# A helical minibinder on uroporphyrinogen-III synthase

The binder covers a largely helical face of uroporphyrinogen-III synthase from Actinomycetes. Arginines crowd this surface, interspersed with a few acidic side chains and small nonpolar patches.

Target sequence: MAEPTRFTDDPAPHVAPAEGPLAGRTVAVTADRRREDLVGLLRRRGARVVEAPTMSTQPLEDDEELRAAVDACVAAPPDYVAVTTGVGFRGWLAAAEAWGRGGELSAALARAAVVCRGPKATGAVRGCGLREVYSAPTESNDDLLGWLLAQDLAGRRVAVQEHGAPMPEFTAALRAAGAEVLPVPVYRWGPPADPGPARGLVAAVAAGEVDAVAFTSQPAVEGLFAQARELGRYEELVAALRDGRVLAAAIGVVCARPLDAAGVPSVYPERGRLSALVRTLEEELPARRS

Starting binder, 87 residues: MNFIAFIAKIIKKEYKDEFKSLLDKFEKLYKKLEKDPKKRKAAKEFSDMIDNRKDKLEKGNITNLMQIEDFIDKFEDVIDELEDLLE

Structure prediction before any mutation:
């Protein structure tokens, strides 16, 4: 057992103890977007926060694939448009406007049957002066796909505004039903810019050195798992989460799916908001007081 | 707090009505909370979280839209926190 050098780790001696409903607790955050917001909410409740982003979000500014998708929609307008995210839909139109194709794209989309994955997609569509014919009540790709497959798609054009990753099973199902499918990537999820903190979090979870890990997206869960696999420590990580030594907290059911698949129990709020996630953590991790 | 002129400058027209509703709710909650000495400090801290974020908006079409949506989401979280303080 290697002993750390204590004389070089002298903490700031005048830092007051944390107070609040998470005092004495250590919570890791894995988000890229809104990480500072979640850190702020947790610290306000007295938690020590470990920042370990496990993924990144990469807007496709000036991207050739997105430009080709805009041009294709103008040249051969879609019959159906699947909208998976609000920022993705708004970004698609904003890119088209920057390239002088905004009016043409808007006209093409106005003739299509627009289908939305959930409230943010619906809001973006309506905010752009369009109207959806369907919004998936579960906010899932499965419900969105199910609605589309109930239509006669033979020879129809379907544009799919993707979330942060390719949707190969989604597009394959539409193509099998006879559709011509145009993927529209507006942003991509990728690895964290610096994997060091995420690698440190794998070790900390395996050792039970954090009380909870907060996940605000499915790719953040998958990103932590990917880092653990690269380190050969996936089974240690998952065991610590399964055993309840470290609590897994997710923003919602979609975020929790890779945890469920790994047999990791998790908690998540009824509403997918950071304030609700932090209150769920308060309920599950009461403060340590002497 | 006077965020309307700042936010209207940086938010596209399609967000304006939605955000105005959230801001009206925030101001109503904040006025109630600042009258209570036990809750005033907490309400101010949440107000400061909004103020501190607004200076970090950056240009870029898709990037700016993501930052605006993140800001609106943050504003909703602050409203939730203020509602909880009123309990």
């Amino acid at each position: 057992m290697a002993e750390p050098t204590r004389f070089t780790d002298d903490p700031a001696p005048h830092v007051a103890p944390a107070e609040g409903p998470l005092a004495g607790r250590t919570v890791a955050v894995t988000a890229d977007r809104r990480r500072e917001d979640l850190v702020g909410l947790l610290r306000r409740r007295g938690a020590r926060v470990v920042e370990a982003p496990t993924m990144s979000t990469q807007p496709l500014e000036d991207d050739e694939e997105l430009r080709a998708a805009v041009d294709a929609c103008v040249a051969a307008p879609p019959d159906y448009v699947a909208v998976t995210t609000g920022v993705g839909f708004r970004g698609w139109l904003a890119a088209a406007e920057a390239w002088g194709r905004g009016g043409e794209l808007s006209a093409a989309l106005a003739r299509a049957a627009v289908v939305c994955r959930g409230p943010k997609a619906t809001g973006a569509v309506r905010g752009c002066g369009l109207r959806e014919v369907y919004s998936a009540p579960t906010e899932s790709n499965d419900d969105l796909l199910g609605w589309l497959l109930a239509q006669d798609l033979a020879g129809r054009r379907v544009a799919v505004q993707e979330h942060g990753a390719p949707m190969p099973e989604f597009t394959a199902a539409l193509r099998a039903a006879g559709a011509e499918v145009l993927p529209v990537p507006v942003y991509r999820w990728g690895p964290p810019a610096d994997p060091g903190p995420a690698r440190g979090l794998v070790a900390a979870v395996a050792a039970g050195e954090v009380d909870a890990v907060a996940f605000t997206s499915q790719p953040a869960v998958e990103g932590l798992f990917a880092q653990a696999r690269e380190l050969g420590r996936y089974e240690e990580l998952v065991a610590a989460l399964r055993d309840g030594r470290v609590l897994a907290a997710a923003i919602g059911v979609v975020c929790a799916r890779p945890l469920d698949a790994a047999g990791v129990p998790s908690v998540y709020p009824e509403r997918g908001r950071l304030s609700a996630l932090v209150r769920t953590l308060e309920e599950e991790l009461p403060a340590r007081r002497s | 707090m006077n965020f309307i002129a700042f936010i209207a400058k940086i938010i596209k027209k399609e967000y304006k009505d939605e955000f105005k509703s959230l801001l009206d709710k925030f101001e109503k909650l904040y006025k109630k909370l600042e009258k209570d000495p036990k809750k005033r400090k907490a309400a101010k801290e949440f107000s400061d979280m909004i103020d501190n974020r607004k200076d970090k908006l950056e240009k870029g079409n898709i990037t700016n839209l993501m930052q605006i949506e993140d800001f609106i989401d943050k504003f909703e979280d602050v409203i939730d926190e203020l509602e909880d303080l009123l309990e």

All structures and outcomes here come from computed models of the interface, not from measurement. Each trial alters the best design so far, the incumbent, and is compared with it. Replacements are always in the binder.

## Trial 1: Y15D, T63D and E76Q

The binder's Tyr15 packs against and hydrogen-bonds to the target's Arg90. Thr63 hydrogen-bonds to target Glu61, and Glu76 lies against target Arg273.

Together, the replacements are likely a large setback. Gln76 still meets Arg273, but Asp15 has no lasting contact and Asp63 only grazes target Pro59. Losing the aromatic ring and placing an acid near Glu61 are both plausible costs.

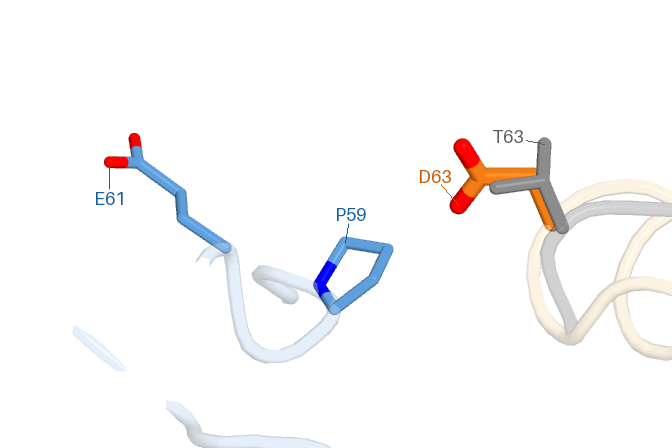
T63D beside Pro59 and Glu61, with the old side chain gray, the new one orange and target residues blue. Only one of the repeated predictions is pictured each time, with dashes for its possible hydrogen bonds; the text follows the consensus of the predictions, so the two can differ.

## Trial 2: D70V, K74M and D80P

Each of these residues in the binder's fourth helix forms a salt bridge: Asp70 with target Arg33, Lys74 with Asp37, and Asp80 with Arg271 and Arg273.

The variant shows reduced predicted binding. The binder shifts, Val70 and Met74 rest on target Arg34, and Pro80 rests on Arg273. None can pair charges, and proline may also strain the helix.

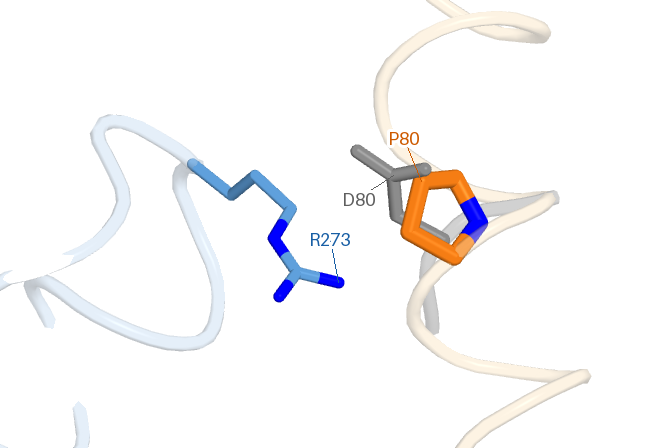
D80P near target Arg273, with the old binder laid onto the new pose.

## Trial 3: F46L and E76Y

The binder's Phe46 lies against target Arg44, and Glu76 against target Arg273.

This pair pushes predicted binding upward, and the variant becomes the incumbent. Both new side chains keep the same partners, while binder Asn64 takes over from Ile62 at target Pro59. Tyrosine may offer the arginine a broader packing surface, although neither replacement is tested alone.

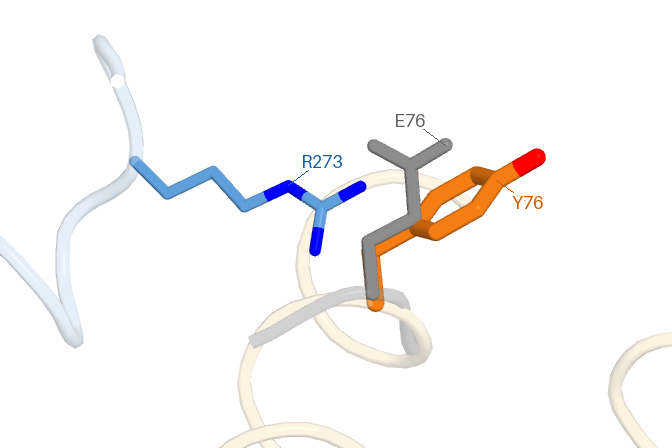
E76Y beside target Arg273.

## Trial 4: N64D

Asn64, in the binder loop before the fourth helix, touches target Pro59.

With N64D, modelled binding gets better, and the replacement is carried forward. Asp64 itself holds no steady contact. Instead the binder shifts, bringing its Phe3 and Phe6 onto the target's Leu93–Ala94 patch and releasing its Arg53 from target Asp37. The benefit appears indirect, perhaps arising from the new pose or the added negative charge.

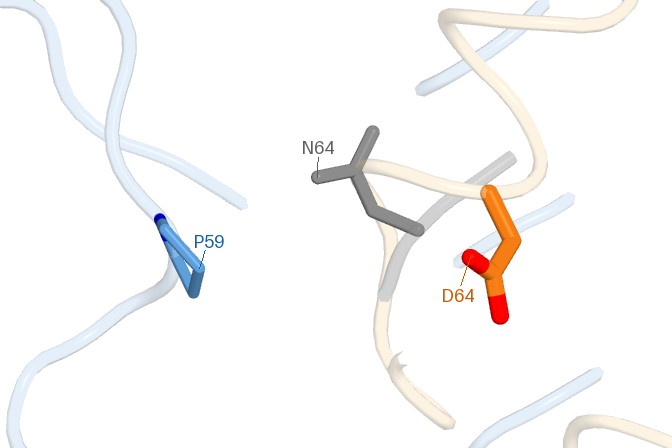
N64D near target Pro59.

## Trial 5: E81K

Glu81, on the binder's fourth helix, forms salt bridges with target Arg44, Arg45 and Arg279 and packs against Leu41 and Ser275.

E81K is likely a severe setback. The model no longer places the binder with confidence. Reversing the charge within an arginine cluster presumably turns attraction into repulsion.

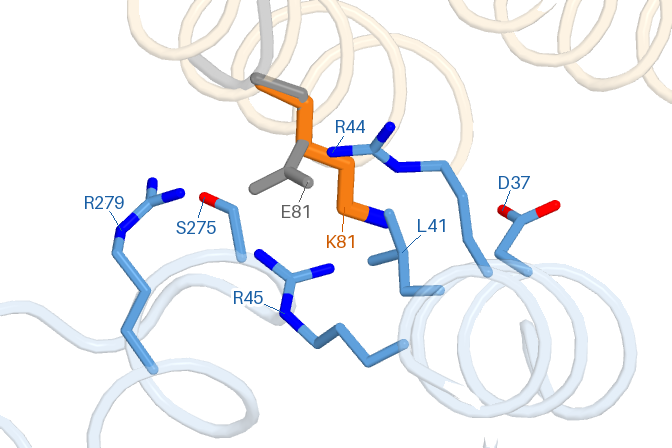
E81K among target Leu41, Arg44, Arg45 and Arg279, with the variant laid onto the earlier pose.

## Trial 6: K13Q

Lys13, in the binder's second helix, has no persistent contact with the target.

The K13Q variant shows essentially unchanged predicted binding and is not kept. Gln13 is equally disengaged, suggesting that this charge matters little.

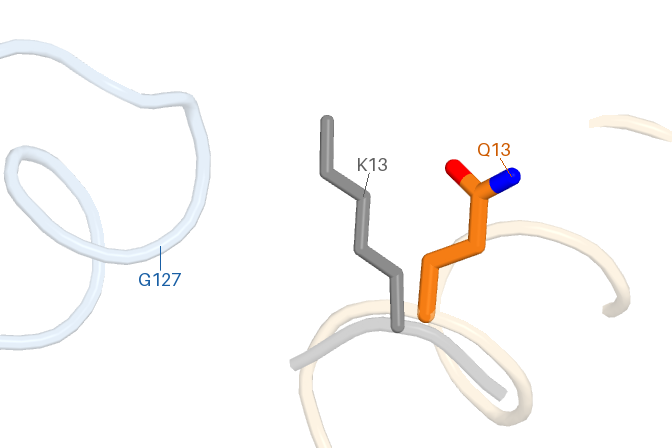
K13Q near target Gly127.

## Trial 7: F3W, E14V and L46V

The binder's Phe3 touches target Ala94, Glu14 pairs with Arg90 and touches Gly127, and Leu46 lies against Arg44.

These replacements leave predicted binding about where it was, and the incumbent stands. Trp3 spreads over target Gly91, Ala94 and Ala95, and Val46 keeps Arg44. However, Val14 only brushes Arg90, and binder Tyr15 lets go of it. Gains and losses may cancel.

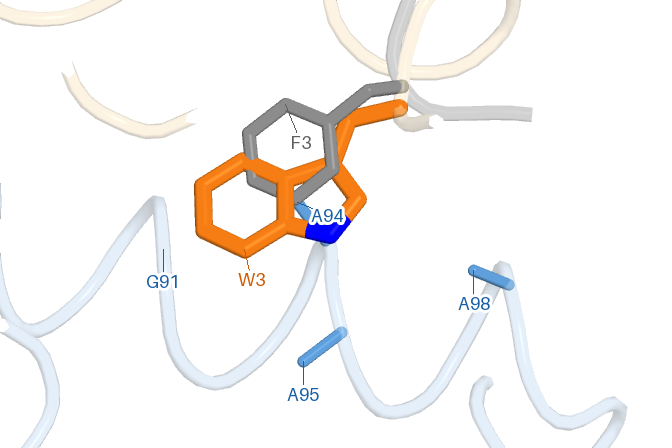
F3W beside target Gly91, Ala94 and Ala95.

## Trial 8: M1G, M66E and I72L

The binder's Met1 touches target Ala98, Met66 nestles among Arg33, Thr57, Val87 and Tyr187, and Ile72 has no stable partner.

Here, computed binding gets much worse, and no reliable pose emerges. M66E is the leading suspect because it puts a charge into a partly nonpolar site, but the other replacements may contribute.

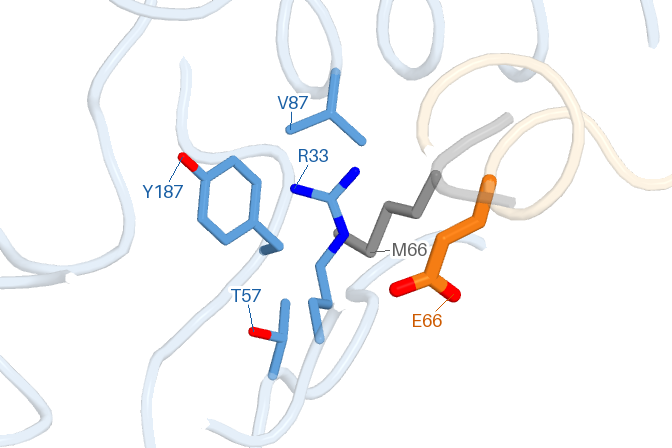
M66E among target Arg33, Thr57, Val87 and Tyr187.

## Trial 9: Y15Q and D77Q

The binder's Tyr15 holds target Arg90. Asp77 forms a salt bridge with target Arg34 and hydrogen-bonds to the backbone of Leu274 and Ser275.

The pair is likely a major setback, with the binder's placement left uncertain. Glutamine lacks tyrosine's ring and is longer than aspartate without its charge, so either site could be responsible.

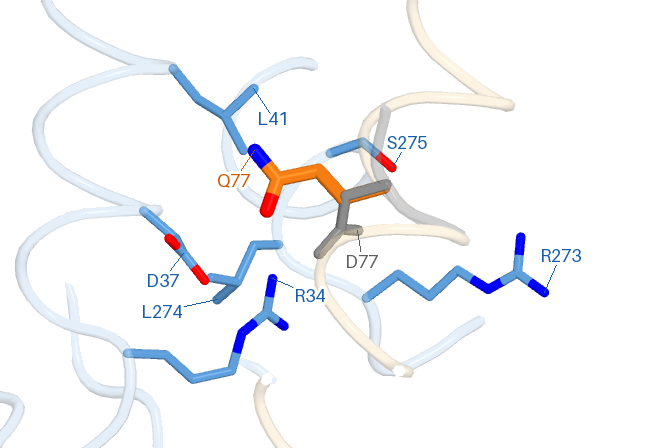
D77Q near target Arg34, Leu274 and Ser275, with the variant laid onto the earlier pose.

## Trial 10: E14M and E69D

The binder's Glu14 pairs with target Arg90 and touches Gly127. Glu69 pairs with Arg33 and packs against Val87 and Lys120.

The variant shows weaker predicted binding. Met14 packs against target Arg90 and Cys128, trading its salt bridge for a backbone hydrogen bond, while Asp69 pairs with Arg33 and Lys120. Binder Phe3 leaves Ala94, and Phe6 leaves Leu93. The contacts do not clearly explain the decline.

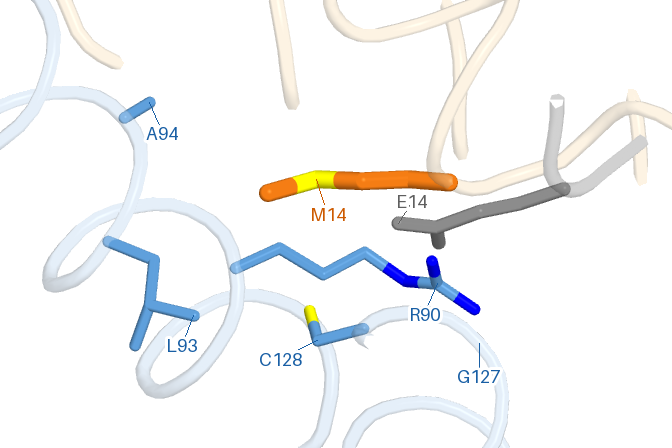
E14M near target Arg90, Gly127 and Cys128.

## Trial 11: F3Y

Phe3, in the binder's first helix, rests on target Ala94.

F3Y moves predicted binding neither up nor down, and Phe3 stays. Tyr3 makes the same contact, so the added hydroxyl seems to offer little.

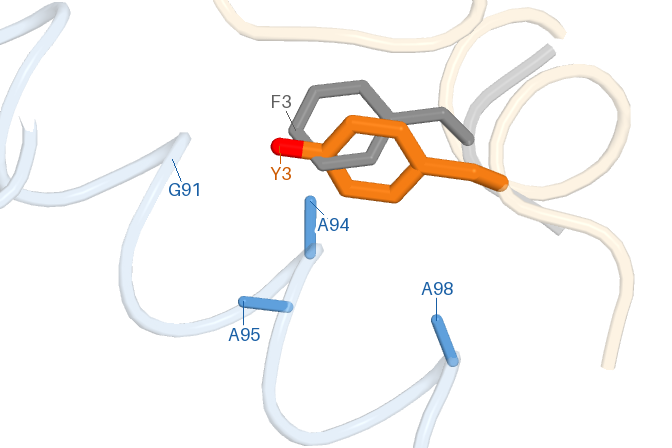
F3Y beside target Ala94.

## Trial 12: A42D

Ala42, in the binder's third helix, scarcely reaches target Arg44.

With A42D, modelled binding stays about the same, and the replacement is set aside. Asp42 does form a salt bridge with Arg44, but the pairing may only just repay the cost of displacing water.

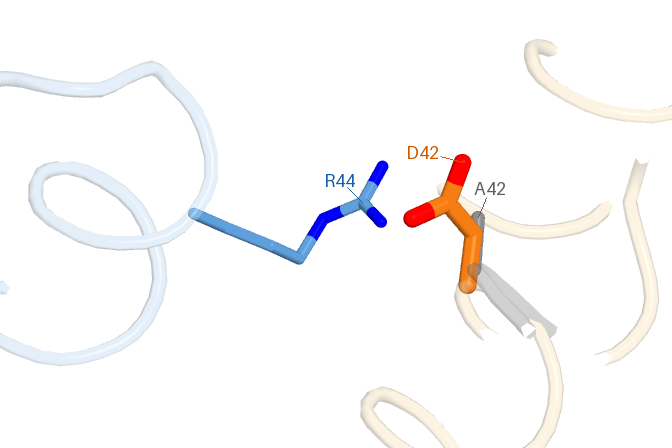
A42D beside target Arg44.

## Trial 13: K13L and K74A

The binder's Lys13 makes no regular contact, whereas Lys74 both packs against and pairs with target Asp37.

The combination is likely a setback. Leu13 remains unengaged, Ala74 hardly reaches Arg34 or Asp37, and binder Arg53 regains Asp37 but comes close to the like-charged Arg34. Since position 13 tolerates glutamine, shortening residue 74 is the likelier cause.

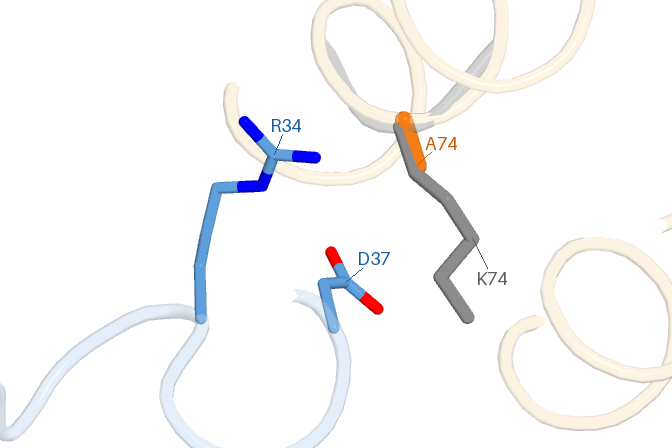
K74A near target Arg34 and Asp37.

## Trial 14: A42D and D77S

The binder's Ala42 grazes target Arg44, while Asp77 links Arg34 with the backbone of Leu274 and Ser275.

The variant shows reduced binding in the model. The pose shifts, and Asp42 only skims Arg44. Ser77 preserves the backbone hydrogen bonds but cannot form the Arg34 salt bridge, which binder Asp73 takes up. Because A42D alone is neutral, the loss points to D77S and its missing charge.

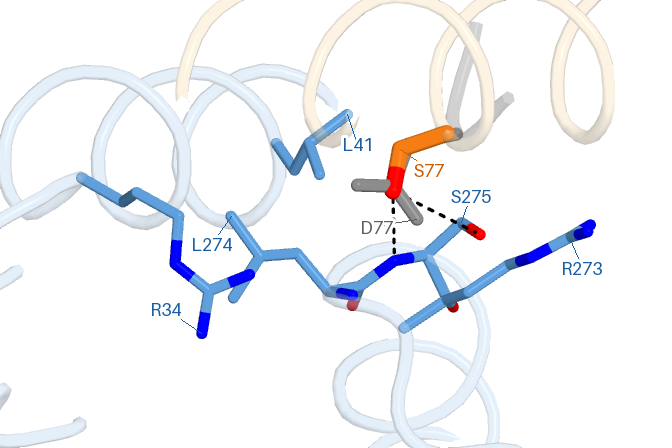
D77S near target Arg34, Leu274 and Ser275.

## Trial 15: K12D, L65P and K74L

Lys12, in a binder loop, has no steady partner. Leu65 packs against target Arg90, and Lys74 pairs with target Asp37.

These replacements push predicted binding upward and are carried forward. Asp12 forms a salt bridge with Arg90, Pro65 retains the packing there, and Leu74 lies against Asp37. As the binder shifts, its Arg53 and Lys56 pair with target Asp37 and Glu36, while Phe3 and Phe6 leave the Leu93–Ala94 patch.

Removing two lysines may suit this positive surface, and proline is often tolerated at the start of a helix. No single replacement can be credited.

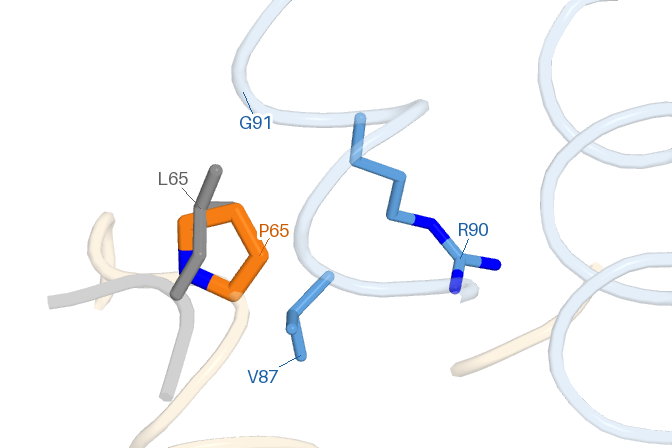
L65P near target Val87, Arg90 and Gly91.

## The resulting design

The last incumbent is the best overall, combining K12D, F46L, N64D, L65P, K74L and E76Y. Its predicted binding is far better than that of the starting binder, and its interface is modelled with confidence.

Final sequence: MNFIAFIAKIIDKEYKDEFKSLLDKFEKLYKKLEKDPKKRKAAKELSDMIDNRKDKLEKGNITDPMQIEDFIDLFYDVIDELEDLLE

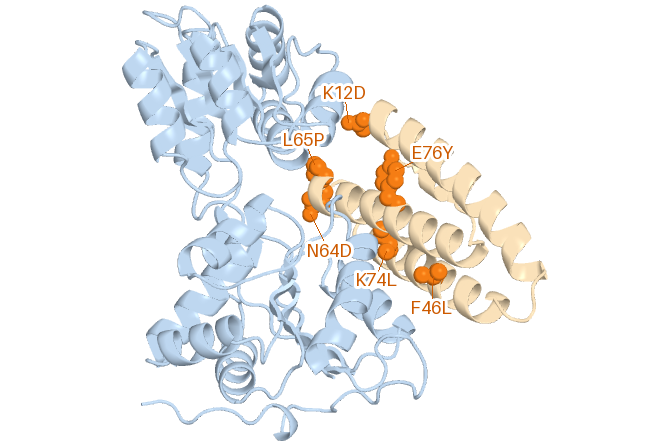
The final complex, with the target pale blue, the binder pale orange and side chains that differ from the start as orange spheres.

## What this target wants from a binder

The predictions favor an acidic face along the binder's fourth helix. The clearest evidence is for Glu81, facing target Arg44, Arg45 and Arg279, followed by Asp77, which joins Arg34 to the Leu274–Ser275 backbone. Binder Asp70, Asp73, Asp80 and Asp84 extend the pattern to target Arg33, Lys120, Arg273 and Arg279.

The better models also supply packing: Met66 against target Val87 and Tyr187, Tyr76 against Arg273, and Leu46 against Arg44. Target Arg90 is met by the ring of Tyr15 and the acids Asp12 and Glu69. Positive binder residues have a place opposite target Glu36 and Asp37, although leucine can serve at position 74 when Arg53 pairs with Asp37. The loop residue Asp64 helps without a direct contact.

The predictions argue against a positive charge at position 81 and against neutralizing Asp77. Less certainly, since these replacements come in groups, they disfavor an acid at 66, loss of the ring at 15, alanine at 74 and proline at 80. Changes at 3, 13 and 42 bring no evident reward, and an extra salt bridge need not improve predicted binding.